# Shaping a nanobody against a DUF2969 family protein

The target is a DUF2969 family protein from Bombilactobacillus.

Target sequence: MKTKERKFNIDLLEKDSNSWQLVVNLKYQEQVIANIKQLDTKHFEVVLVDDVNATKNTVSSLEEAVNSALMTFNLHLH

Starting nanobody, numbered sequentially rather than by an antibody scheme: QVQLVETGGGLVQAGGSLRLSCAASGNISILNFMGWYRQAPGKQRELVAAIRSSGSINYADSVQGRFTISRDNAKNAVYLQMNSLTPEDTAVYFCNALFWRLGKRIDLEIYWGQGTQVTVSS

Here is the predicted structure of the unmutated complex.
Amino acid sequence: MKTKERKFNIDLLEKDSNSWQLVVNLKYQEQVIANIKQLDTKHFEVVLVDDVNATKNTVSSLEEAVNSALMTFNLHLH
Amino acid sequence: QVQLVETGGGLVQAGGSLRLSCAASGNISILNFMGWYRQAPGKQRELVAAIRSSGSINYADSVQGRFTISRDNAKNAVYLQMNSLTPEDTAVYFCNALFWRLGKRIDLEIYWGQGTQVTVSS
């Protein structure tokens, strides 16, 4: 068909005031895709939860941290 | 419902140029991410170029300096200028877009175009 659409429900779980976990709700399981920690006002550390190699990035906002995780998730959906 | 309309593919000689366009239509907000992936026969789909609503841009190493992505946020459209094409650029190019809003519960919507063939002859 023309445009393919996929929808996912994701929880941004606040672990404490400076840290979050992104969890994708899949049909038979929940998958943690990222852990996010705020280091200071403008620095958020994102650890992408993948198979063997956890990728670590630092971005400037919570929104950018979530964006980084979702782009990686999108990349692996093939 | 959102539709991605891809245009600009085709056949071109090595060294030539093509410009791909992808516009999102329907009842939509500004998409967080738009970009292009490509897939050659027998290979995995790979990121080519992506641009966020903020203007941040990513390119695959293999296209850096030859391809330029740009975005029109008002139209929810993305453009890929492809210069100095080689036969290794031959692939189906897919427009991809993500929509989500920050919150405790995130409803992620992922859209893929049907793909447009780019063929670069020697």

Nothing here is measured; every structure and effect on binding is a prediction.

## CDR1 and the target helix

The first variant is F33R, at a CDR1 phenylalanine that rests against M71 on the target's helix. The short version for F33R: binding is predicted to be far worse, so the starting design remains the baseline. The arginine still reaches target M71, which suggests that the trouble is chemical: a charged group probably pays heavily for giving up water beside a methionine.

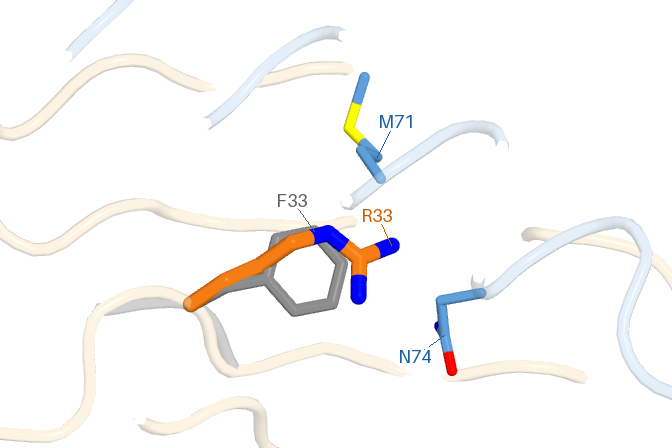
F33R with target M71 and N74, showing the old side chain in gray, the new one in orange and target residues in blue. Each close-up shows one of several predicted models, with close polar atoms joined by dashes; a bond that most other predictions lack is treated as absent in the text.

## CDR3 along the target strand

D107V+E109Y changes two acidic residues where CDR3 pairs with a target strand. Binder D107 only grazes target F8 and N9, while E109 lies against target K7, close to the like charge of E5. This variant shows improved predicted binding and becomes the baseline. V107 now meets target K7, and Y109 lies across both E5 and K7. Relief of charge repulsion and better packing are plausible reasons, though neither mutation is tested alone.

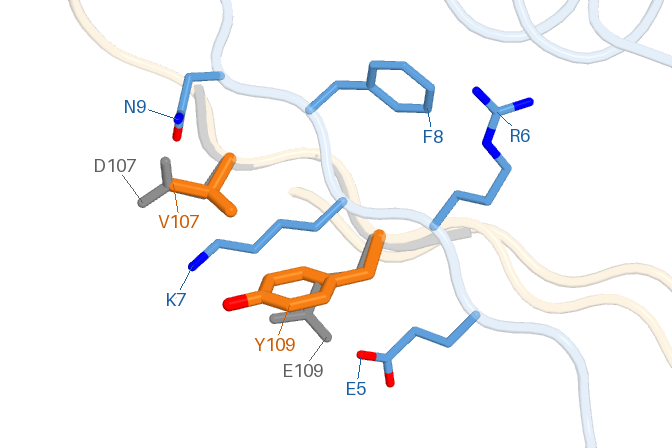
D107V+E109Y beside target E5, R6, K7, F8 and N9.

Next comes L102N+I106K+L108A+Y111R. Binder L102 touches target E63 and V66, I106 pairs its backbone with target I10, and Y111 covers target T3 and E5. Binder L108 pairs with target F8 and nestles among F8, I10, L70 and F73. The binder with these mutations is predicted to fall far short of the baseline, which stays. It cannot be placed reliably on the target, so its contacts are unknown; losing so much hydrophobic surface is a reasonable explanation.

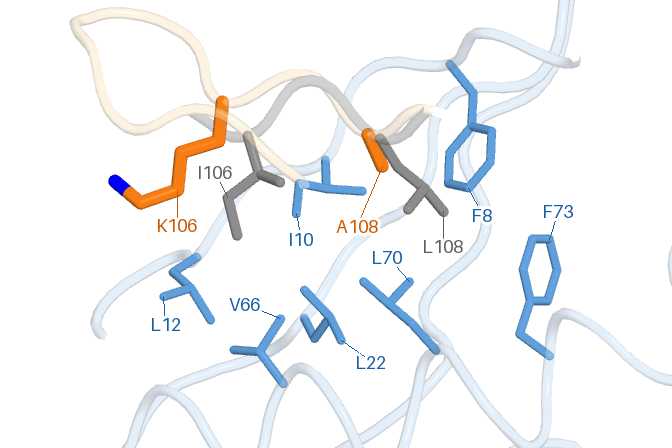
L108A and I106K with target F8, I10, L12, L22, V66, L70 and F73.

L102W enlarges the CDR3 leucine that touches target E63 and V66. It leaves the modelled hold on the target looser than the baseline's and is dropped. The tryptophan keeps both neighbours and adds target L12, and binder I106 settles against target I10. However, binder W100 loses target E63 and binder R45 loses target H78, so accommodating the ring may cost more than it returns in this setting.

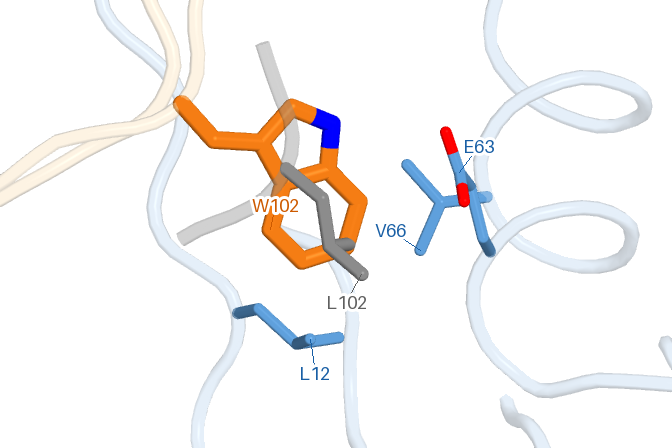
L102W with target L12, E63 and V66.

L98H+L102T+V107L+Y111R spans CDR3. On the target, N74 is the partner of binder L98, E63 and V66 of L102, K7 of V107, and T3 and E5 of Y111. In short, expect far worse binding; the baseline stands. No dependable bound arrangement emerges. Three packing side chains become more polar together, which may explain the loss, but the blame cannot be divided among them.

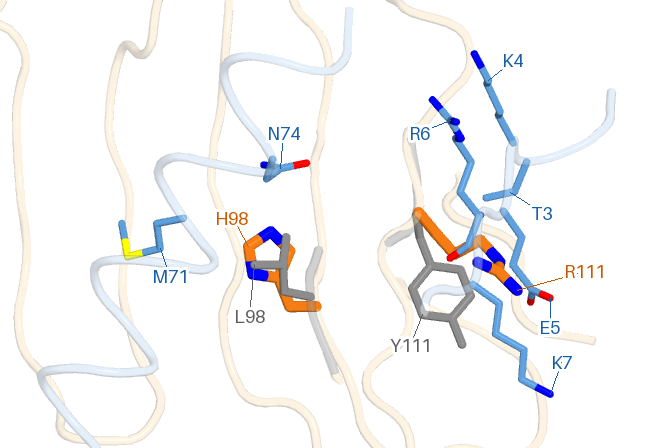
L98H and Y111R, laid onto the earlier design's pose, with target T3, E5, M71 and N74 among the residues drawn.

## CDR2 and the contacts across helix and strand

In F33L+R52Q+S53R+S56R, binder F33 and R52 both start against target M71, while the two CDR2 serines have no lasting partner. The variant shows improved computed binding, and all four mutations are carried forward. L33 keeps target M71, Q52 hydrogen-bonds to target N67, and R56 forms a salt bridge with target E64. R53 finds no steady contact, and the binder's R45 and L102 lose target H78 and V66, respectively. The set probably suits the helix by offering polar groups to its polar stretch while staying hydrophobic at the methionine.

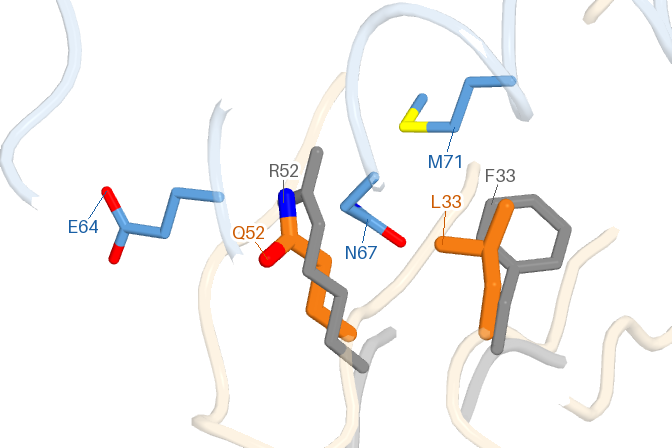
R52Q and F33L with target E64, N67 and M71.

R56N+I110V replaces that bridging arginine and a CDR3 isoleucine that pairs with the backbone of target R6 and touches F8 and N74. The resulting binder is predicted to roughly match the baseline, so neither mutation is kept. N56 loses the bridge to target E64, while V110 retains target R6 and F8 and trades N74 for L77. Unless the two changes offset each other, the salt bridge seems dispensable.

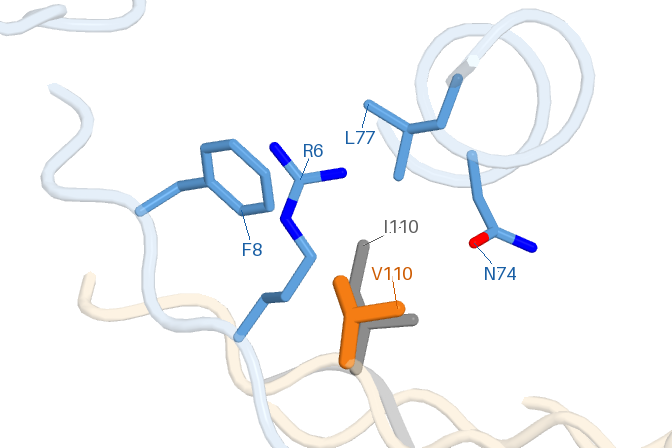
I110V with target R6, F8, N74 and L77.

N58V+V107Y alters two light contacts: CDR2's N58 brushes target M71, and V107, in this baseline, just skims target F8 and N9. The pair leaves the predicted hold about as it was and is not adopted. V58 now sits against target M71, Y107 against target N9, and binder L102 regains target V66. These contacts may be too peripheral to add much.

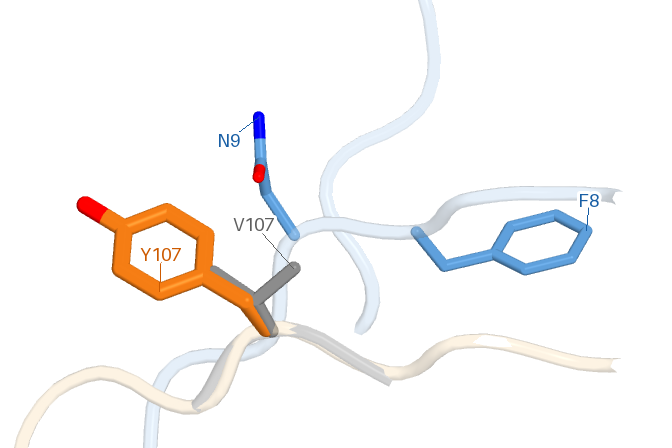
V107Y with target F8 and N9.

L98R+I106V+Y109R+Y111V again ranges along CDR3. Binder L98 lies on target L70 and N74, I106 on target I10, Y109 on target K7, and Y111 on target T3 and E5. The short version: much weaker predicted binding, and the baseline is retained. R98 hydrogen-bonds to the target backbone at L70, M71 and F73, R109 forms a salt bridge with target E5, and both valines keep their predecessors' partners. Meanwhile, framework Q3 and L4 lose contacts with target T3. One reading is that the new polar bonds cannot repay the burial of a charge at position 98, though any of the mutations could contribute.

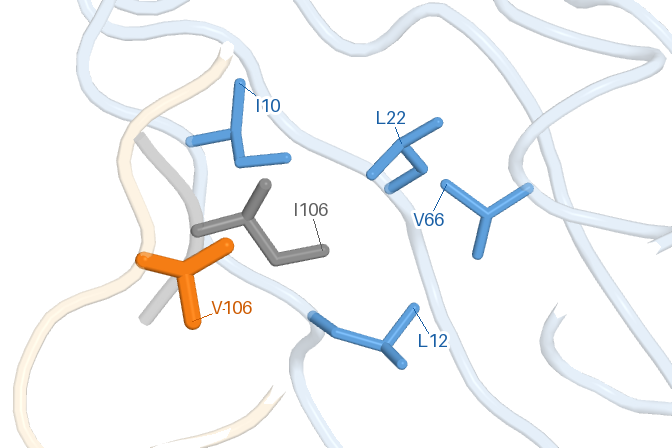
I106V with target I10, L12, L22 and V66.

N58T changes only the CDR2 asparagine at the fringe of target M71. This variant shows essentially unchanged binding in the prediction and is set aside. Threonine hardly reaches the methionine either. In the framework, Q114 gains a hydrogen bond to the backbone of target K2 as Q3 loses one to that of target T3. Position 58 appears to carry little load, consistent with the valine seen earlier.

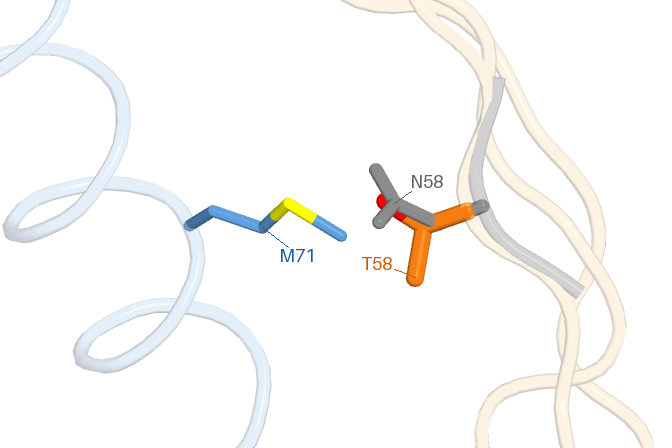
N58T beside target M71.

## CDR3 between strand and helix

L98I+R105G+I106T+I110L involves binder R105, which forms a salt bridge with target D11, and three aliphatic residues: L98 on target L70 and N74, I106 on target I10, and I110 on target F8 and N74. This binder is expected to underperform the baseline and is discarded. Glycine gives up the bridge, neither I98 nor L110 rests on target N74, and L110 reaches target L77 instead. Backbone pairing survives at T106 and L110. Lost charge pairing and altered packing may outweigh the hydrogen bonds gained by binder N32, Y37 and Q52.

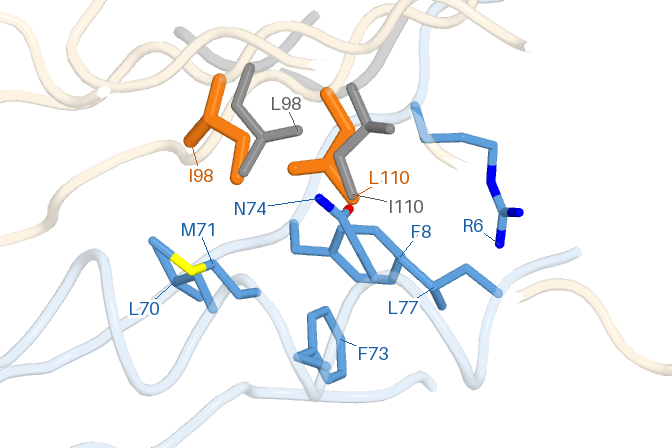
I110L and L98I with target R6, F8, L70, M71, F73, N74 and L77.

L102I+L108F swaps two binder leucines, the first now touching target L62 and E63, the second seated among target F8, I10, L70 and F73. It leaves the computed grip much the same, and the baseline stays. F108 preserves the leucine's partners and backbone bond, suggesting that this site accepts a larger hydrophobe. I102 makes only glancing contact with target L12 and L62. Elsewhere gains and losses may cancel: binder R53 bridges to target E63, for example, while K104 loses its backbone bond to target L12.

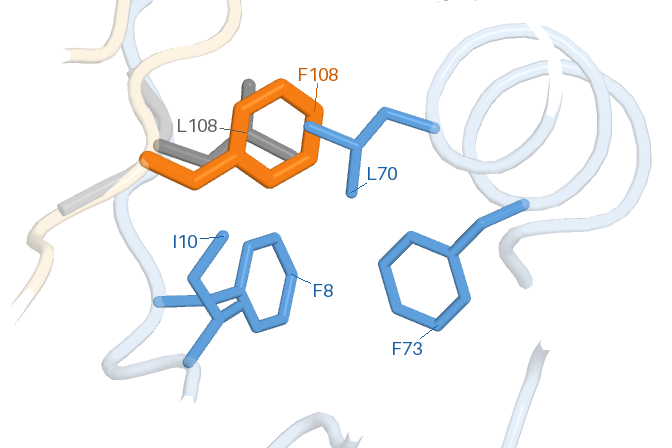
L108F among target F8, I10, L70 and F73.

L102W now returns on the current baseline, where the leucine touches target L62 and E63. The short version this time: no real change in predicted binding, so leucine stays. Tryptophan again adds target L12, but binder K104 loses its backbone bond there. Binder Q52, absent from the earlier attempt, gains contacts with target E64 and S68, which might compensate. In neither setting does the extra bulk bring an advantage.

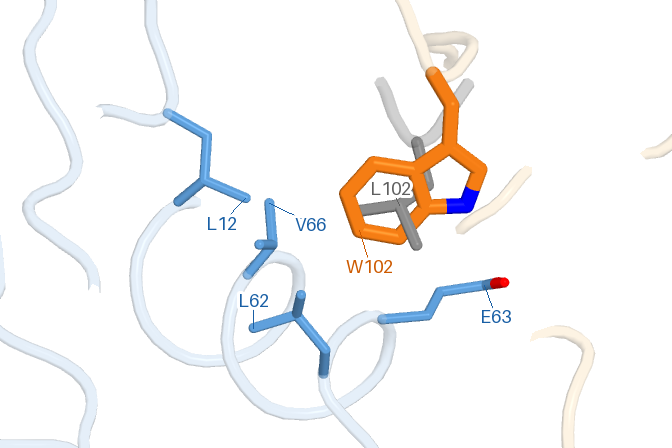
L102W with target L12, L62, E63 and V66.

Q52R+L108Q+Y109V+Y111F alters binder Q52, hydrogen-bonded to target N67; L108, in its hydrophobic seat; Y109, on target K7; and Y111, on target T3 and E5. The variant shows sharply reduced predicted binding and is dropped. R52 bridges to target E64, and V109 and F111 still cover the strand. Q108 keeps its backbone bond and target I10 but no longer packs against target F8, L70 or F73. A polar amide in that cluster is the likeliest culprit, although it is not tested separately.

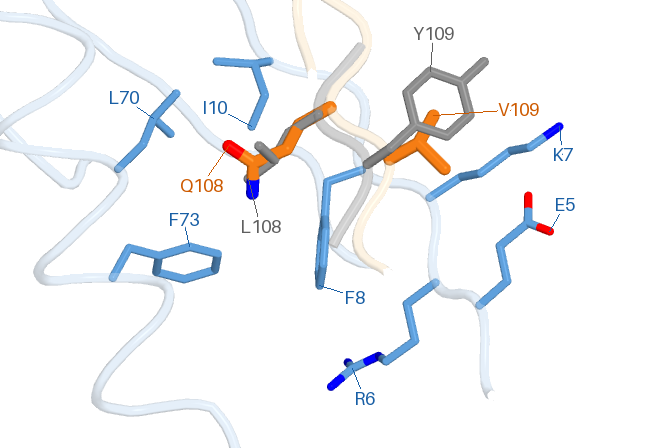
L108Q and Y109V with target E5, R6, K7, F8, I10, L70 and F73.

F99D replaces a CDR3 phenylalanine that has no persistent target contact. The binder with F99D is predicted to outbind the baseline and takes its place. The aspartate has no steady partner either, so direct contacts do not explain the gain. Binder N32 newly engages target E63 and N67, and Q52 meets target E64, hinting at an indirect effect on how the loops settle.

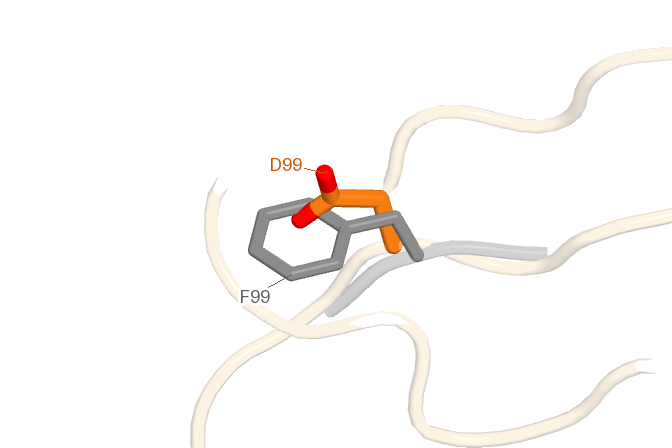
F99D, with no target residue near enough to be drawn.

N58H+L108R changes binder N58, now resting on target M71, and L108, which contacts target F8, I10 and L70. It leaves the modelled hold far looser, and the baseline is kept. H58 still touches target M71, but R108 loses target L70, and binder K104 and I106 lose their backbone bonds to target L12 and I10. Since position 58 has tolerated other changes, the likelier cause is a charge in the hydrophobic cluster prying the paired strands apart.

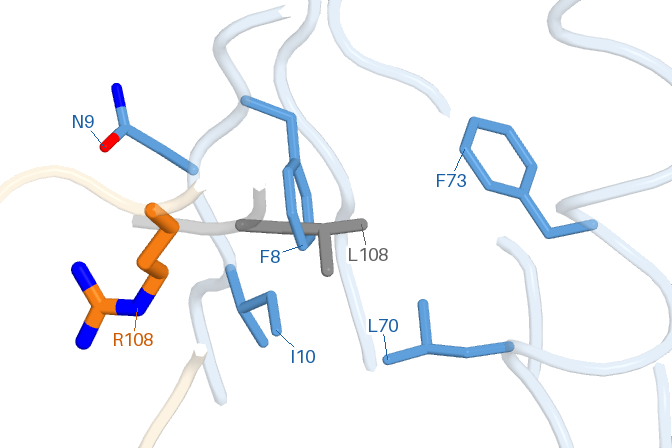
L108R with target F8, N9, I10, L70 and F73.

## The interface as a whole

The best design carries F33L+R52Q+S53R+S56R+F99D+D107V+E109Y. It is predicted to bind far better than the start, with a confidently modelled interface.

Final sequence: QVQLVETGGGLVQAGGSLRLSCAASGNISILNLMGWYRQAPGKQRELVAAIQRSGRINYADSVQGRFTISRDNAKNAVYLQMNSLTPEDTAVYFCNALDWRLGKRIVLYIYWGQGTQVTVSS

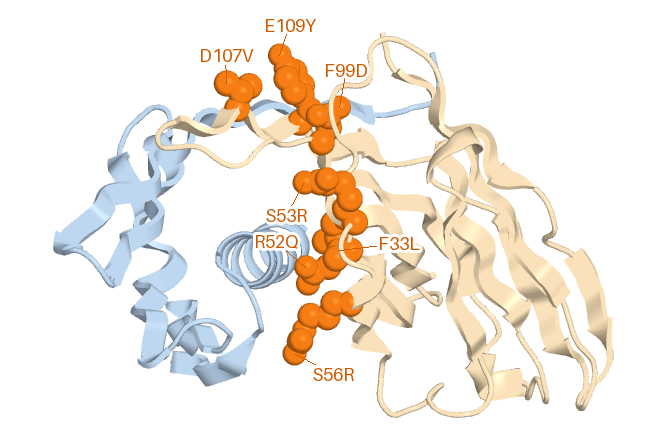
The final complex, with the target in pale blue, the binder in pale orange and side chains that differ from the start as orange spheres.

The predictions favor a binder that extends the target's strand, pairing the backbones of its own K104, I106, L108, I110 and W112 with target L12, I10, F8, R6 and K4. Binder position 108, between strand and helix, appears to need a substantial hydrophobe such as leucine or phenylalanine. Binder L98 and W100 cover the adjoining helix, while uncharged V107, Y109 and Y111 suit the surface formed by target T3, E5 and K7.

Along the helix, the predictions favor a hydrophobic residue at binder position 33 against target M71, and polar or basic CDR2 residues facing target E63, E64 and N67, though no single salt bridge is shown to be essential. They also prefer aspartate to phenylalanine at binder position 99, whereas changes at 58 and 102 offer no evident gain.

The things to avoid in the binder are arginine at 33 and, on the evidence of combined mutations, small, polar or charged residues at 108, polar or charged ones at 98, and the loss of Y111. In these predictions, extra hydrogen bonds and salt bridges do not make up for disrupted hydrophobic packing.